Q: What is the target, and where does the binder sit on it?

A: It is an Rrf2 family transcriptional regulator from Candidatus Shapirobacteria, possibly just one domain. The site combines helices with neighbouring strands and loops, offering both nonpolar surface and charged side chains.

Q: The target sequence is MITISKKVEYSIELLSFLIKTGDKAVSLMEVSKKTGLPYRFLGQVAIDLRKGGIVEGREGKMGGYLLMKGWKDKTLFDLLTALGENKGMVKCLGLGEKCSRENGCKMRNIWQKLEMDFLNDLKKIKLNEI

The starting minibinder, 75 residues long, is GLEEEFESAYDRLNVFVADYYDDDDEEFKADANVALDAFDEALELLEEGASEEEFEAAFEKAYNRFMEFKRKVLQ

This is the structural model for those sequences.
């Protein structure tokens, strides 16, 4: 079964909050209070999303995070890439692992194709569709 | 109030960390974690309903860690 990590789930919740707020910077503390998401974890997610060009930070007392201009052109694939979640959905394919069975894993090519097809489908879903 | 000042300071630390973050800079990451851990300690006291004196002391410690970190990064 394919599962979505808590990191991806929480990132989507943060993005949903930012989308509803619009062009105003949002305090991660406020997000944590209203969603119940762990504050320290939101900080780590925000670092990844900033590096991926999805959000930007604003310093100062009225600081926080807001969606970066052009965020509507970003996809679910871009999100997973920013979070480091675009690989290893099947154990045999991730982290440089190789099948320990004699003559290799018989299902490796099938899993590689399925993973690629899934990732390509994610490239078709824009973040503004969430 | 003191709680609002703490929350604003913690948000500012998070933005600062994100602005200067480099996956390959282990010293930066370690220094950032020192400041972040101090803020988490203060946040836990706030959430547990600790006395204002305990919370204020933890916040002061966390803020000093943040300022030390910021000075080191911006040199």

What are the outcomes based on?

A: Every structure and outcome here is computed, with binding judged by scoring predicted interfaces rather than by measurement.

Q: The starting design is the first incumbent. What does V15->I/D19->E/L36->F do to it?

A: Predicted affinity is about unchanged, so the incumbent stays. On binder helix 1, I15 keeps the target's R58 and G64 but loses G57, E59 and Y65, while the unedited V17 gains target I47. Binder E19 preserves the salt bridge to target R50, and F36, on helix 2, lies against target R40 as leucine does.

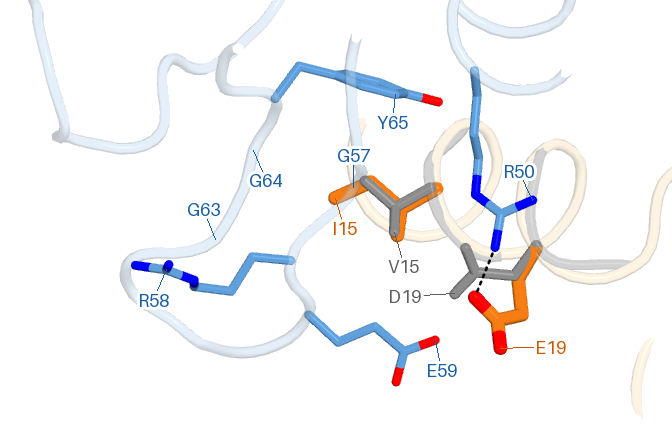
V15->I and D19->E near target R50, G57, R58, E59, G64 and Y65, with old side chains gray, new ones orange and target residues blue. Only one of the repeated predictions is pictured each time, with dashes for its possible hydrogen bonds; the text goes by what most predictions agree on, which may be fewer bonds.

Q: What about R12->Y/N14->F/N33->D?

A: That ranks lower and is dropped. In the incumbent, binder N14 hydrogen-bonds to target Y39, N33 does so to target R40, and R12 only grazes the target. The variant has no reliable predicted placement. Phenylalanine may crowd position 14, but this step cannot separate the edits.

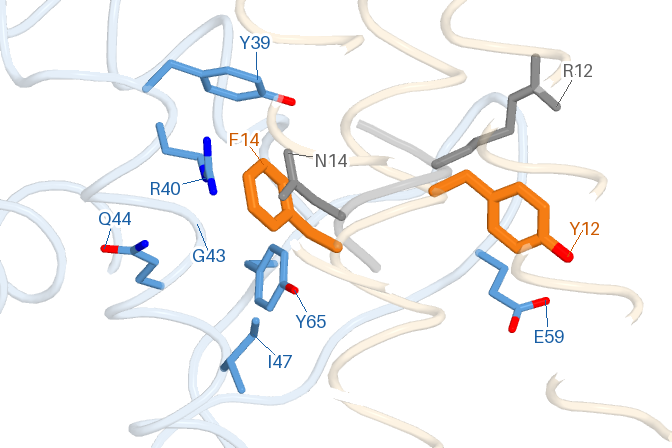
N14->F and R12->Y with target Y39, R40, I47, E59 and Y65.

Q: How does E7->Y/R12->Q/D37->E fare?

A: It is far inferior by the score, and the complex cannot be modelled with confidence. The edits disturb two salt bridges, binder E7 to target K33 and binder D37 to target R40, but which change matters is unclear.

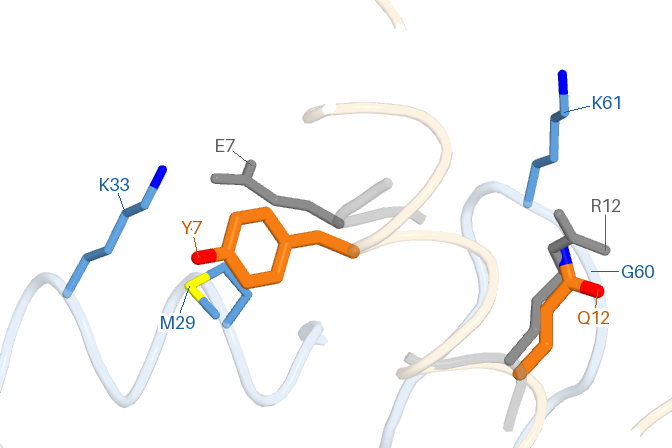
E7->Y and R12->Q with target M29, K33, G60 and K61.

Q: And Y10->K by itself?

A: Predicted affinity falls sharply, leaving no trustworthy binding arrangement. Binder Y10, on helix 1, rests against target M29 and Y39. A flexible, charged lysine probably cannot replace the ring's broad contact there.

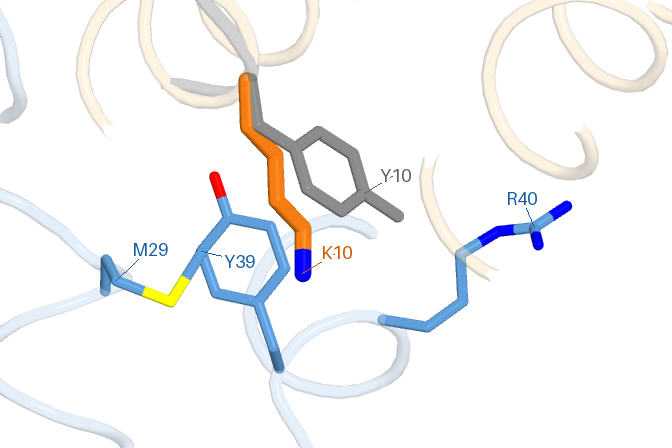
Y10->K, laid onto the earlier design's pose, with target M29, Y39 and R40.

Q: What happens with S8->E/Y10->W/D19->R?

A: This is expected to hurt badly, and the binder's placement is again uncertain. Binder S8 hardly reaches the target, but tryptophan enlarges the ring at 10, and arginine at 19 replaces the acidic partner of target R50 with a like charge. Either could contribute.

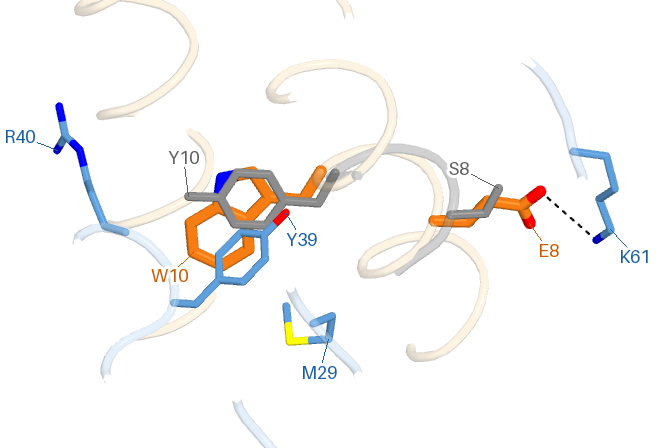
Y10->W and S8->E with target M29, Y39, R40 and K61.

Q: What does N33->E do?

A: It ranks level with the incumbent, which stays. This helix 2 position trades a hydrogen bond to target R40 for a salt bridge. Binder D37 and D40 already pair with that arginine, so another acid may add little.

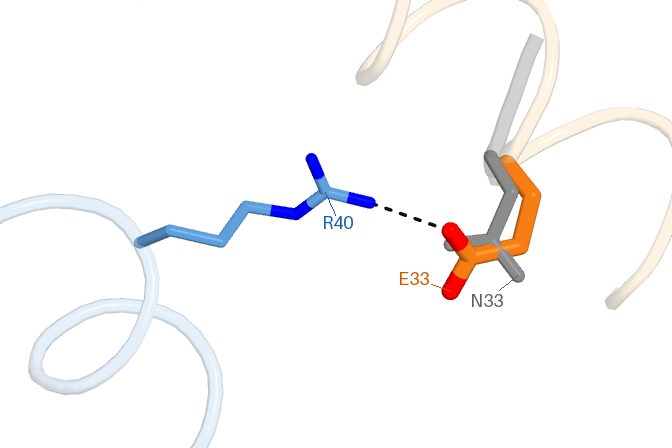
N33->E beside target R40.

Q: And N14->D?

A: The design ranks far lower, with no dependable model of the complex. Binder N14 lies against target Y39 and hydrogen-bonds to it, while its backbone bonds to target Y65. Aspartate is nearly the same size, so the likely cost is putting a charge in this enclosed spot.

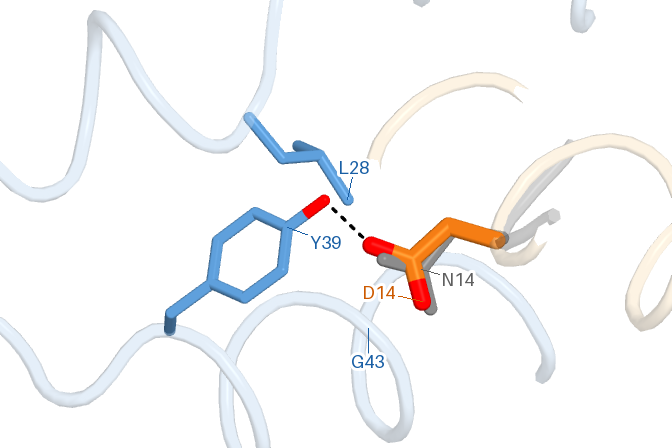
N14->D with target L28, Y39 and G43.

Q: How about D23->P/N33->Q?

A: Predicted affinity falls steeply, and the binding arrangement is unresolved. Proline removes the salt bridge from binder loop residue D23 to target K51 and restricts the backbone. Since position 33 tolerates glutamate, proline is the likelier cause, though it is not tested alone.

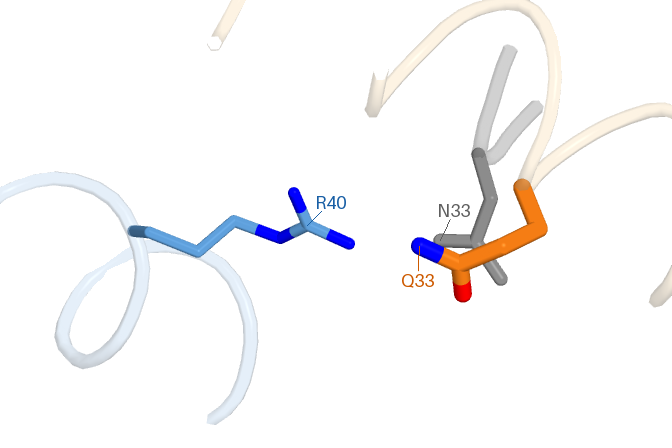
N33->Q beside target R40.

Q: What comes of D19->N?

A: It is far superior by the score and becomes the incumbent. Binder D19 pairs with target R50 but also sits near the negative E59. N19 gives up that salt bridge, nestles against target G57 and hydrogen-bonds to its backbone, while its own backbone bonds to R50. The amide can donate a hydrogen bond, which aspartate and glutamate cannot, and that plausibly suits this strand.

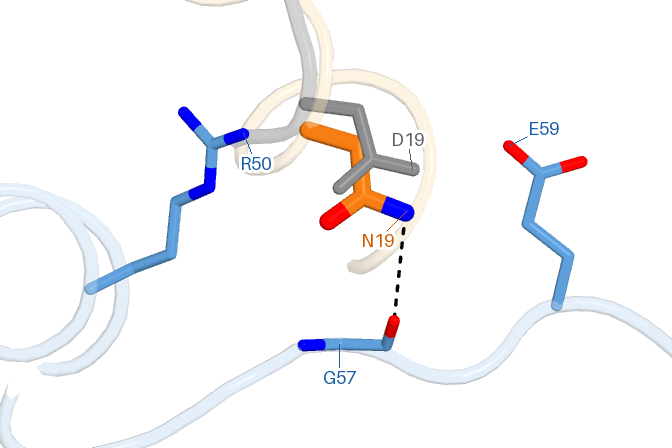
D19->N with target R50, G57 and E59.

Q: What about E7->W/A18->T?

A: The pair is expected to help and is carried forward. Binder W7 loses the salt bridge to target K33 but covers both M29 and Y39, as binder Y10 loses M29. T18 keeps alanine's contacts with target I47 and Y65, adds R50 and hydrogen-bonds to Y65. Binder V15 also gains a backbone bond to Y65. Both edits fill out helix 1's contact face, and neither can take sole credit.

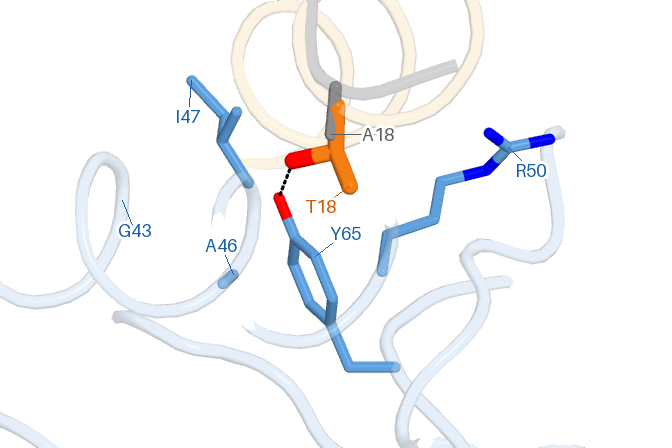
A18->T with target G43, A46, I47, R50 and Y65.

Q: And N33->D/K70->R?

A: Predicted affinity holds about steady, so neither is kept. Binder D33 turns a hydrogen bond with target R40 into a salt bridge. On helix 3, R70 pairs with target E59, whereas the lysine has no lasting contact. New charge pairs do not necessarily raise the ranking.

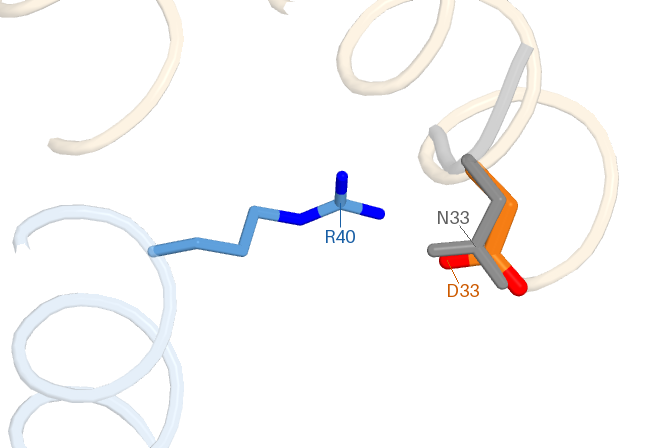
N33->D beside target R40.

Q: What does Y21->L do?

A: It ranks far below the incumbent. Leucine in this binder loop still touches target I47, as tyrosine does, but binder V17 loses I47 and N33 loses its bond to target R40. The ring may support the surrounding geometry, though the contacts do not fully explain so large a drop.

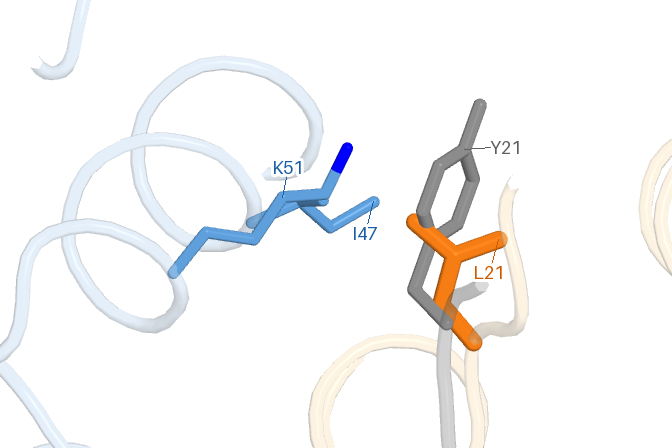
Y21->L with target I47 and K51.

Q: How does N14->A/A32->S/K70->R turn out?

A: Predicted affinity rises, making this the incumbent. Binder A14 gives up the hydrogen bond to target Y39 but keeps its backbone bond to Y65. R70 bridges to target E59, D40 gains close contact with target R40, and position 32 stays off the interface. Binder V17 and N33 lose their contacts. Since K70->R brings no net gain alongside N33->D, a better fit for alanine is plausible but unproven.

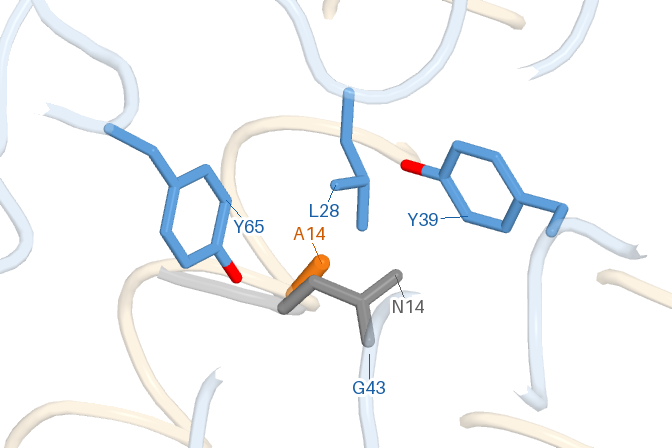
N14->A with target L28, Y39, G43 and Y65.

Q: What about L36->I/D40->N?

A: That is inferior by the score. Both helix 2 positions face target R40. Binder I36 loses the contact leucine makes, and neutral N40 gives up the salt bridge and only brushes the arginine. Together they appear to loosen the hold on R40.

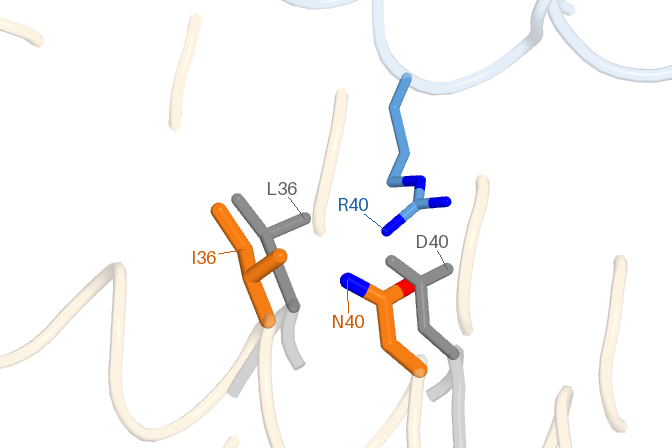
D40->N and L36->I beside target R40.

Q: And D40->N/R70->L?

A: This is expected to hurt. Binder N40 still lies against target R40 but has no charge to pair with it, and L70 loses the bridge to target E59. Binder D11 also loses its bond to target S27. New contacts, including binder Y20 to E59 and W7 to target K33, apparently do not compensate.

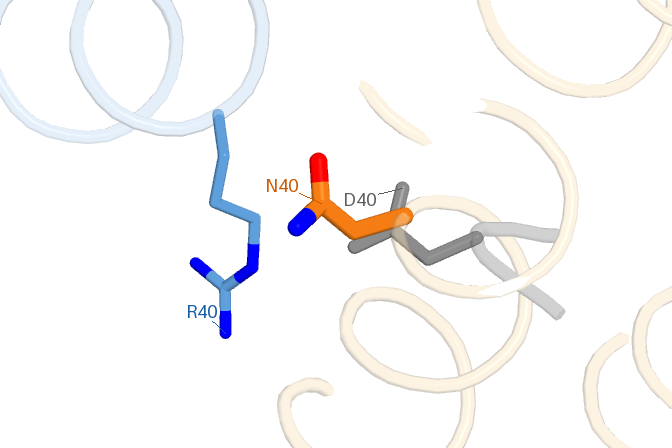
D40->N beside target R40.

Q: What happens with A14->L/D37->E?

A: The variant ranks lower, and the incumbent stays. Binder L14 touches target Y39 and retains the backbone bond to Y65, but binder Y10 loses its backbone bond to Y39. E37 loses the salt bridge to target R40 despite keeping its charge. Extra bulk at 14 or extra length at 37 could be responsible.

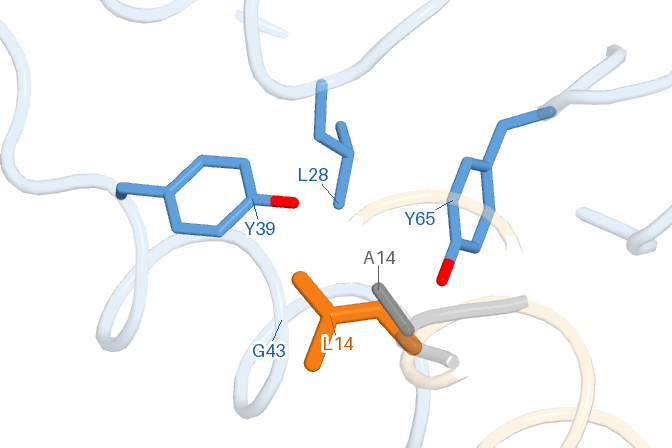
A14->L with target L28, Y39, G43 and Y65.

Q: Which design is best overall?

A: The one carrying E7->W/N14->A/A18->T/D19->N/A32->S/K70->R. It ranks far above the start, with a confidently predicted interface.

Its sequence is GLEEEFWSAYDRLAVFVTNYYDDDDEEFKADSNVALDAFDEALELLEEGASEEEFEAAFEKAYNRFMEFRRKVLQ

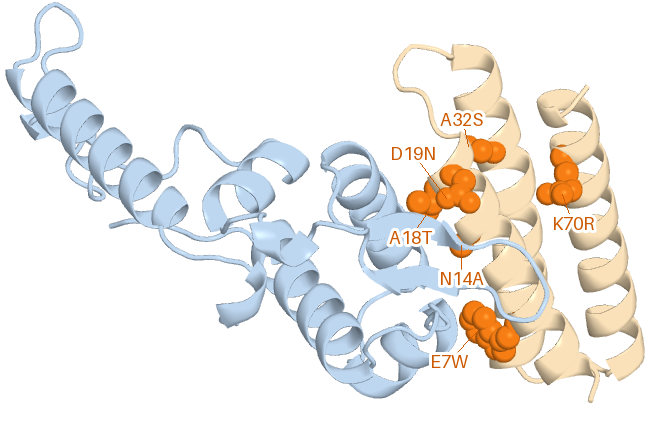
The whole final complex, with the target pale blue, the binder pale orange and side chains that differ from the start as orange spheres.

Q: So what does this target want from a binder?

A: The predictions favor an interface carried by binder helix 1. Aromatic rings at 7 and 10 cover target M29 and Y39, while binder D11 hydrogen-bonds to target S27, Y39 and the M29 backbone. Position 14 appears to suit a small, uncharged residue. Binder V15 fits against target G57 to E59, G64 and Y65, and T18 offers both packing near target I47 and a hydroxyl for Y65. A neutral amide at 19, bonding to the target's G57 backbone, is the clearest single gain.

Around that helix, the predictions favor tyrosine at binder 21 against target I47, aspartate at 23 for target K51, and L36, D37 and D40 around target R40. Binder R70 pairs with target E59, though its own benefit is uncertain, and an acid at 33 adds no evident advantage.

The single edits argue against lysine at binder 10, aspartate at 14 and leucine at 21. Combined edits suggest, less firmly, avoiding bulk at 14, proline at 23, a longer acid at 37 and loss of the charge at 40.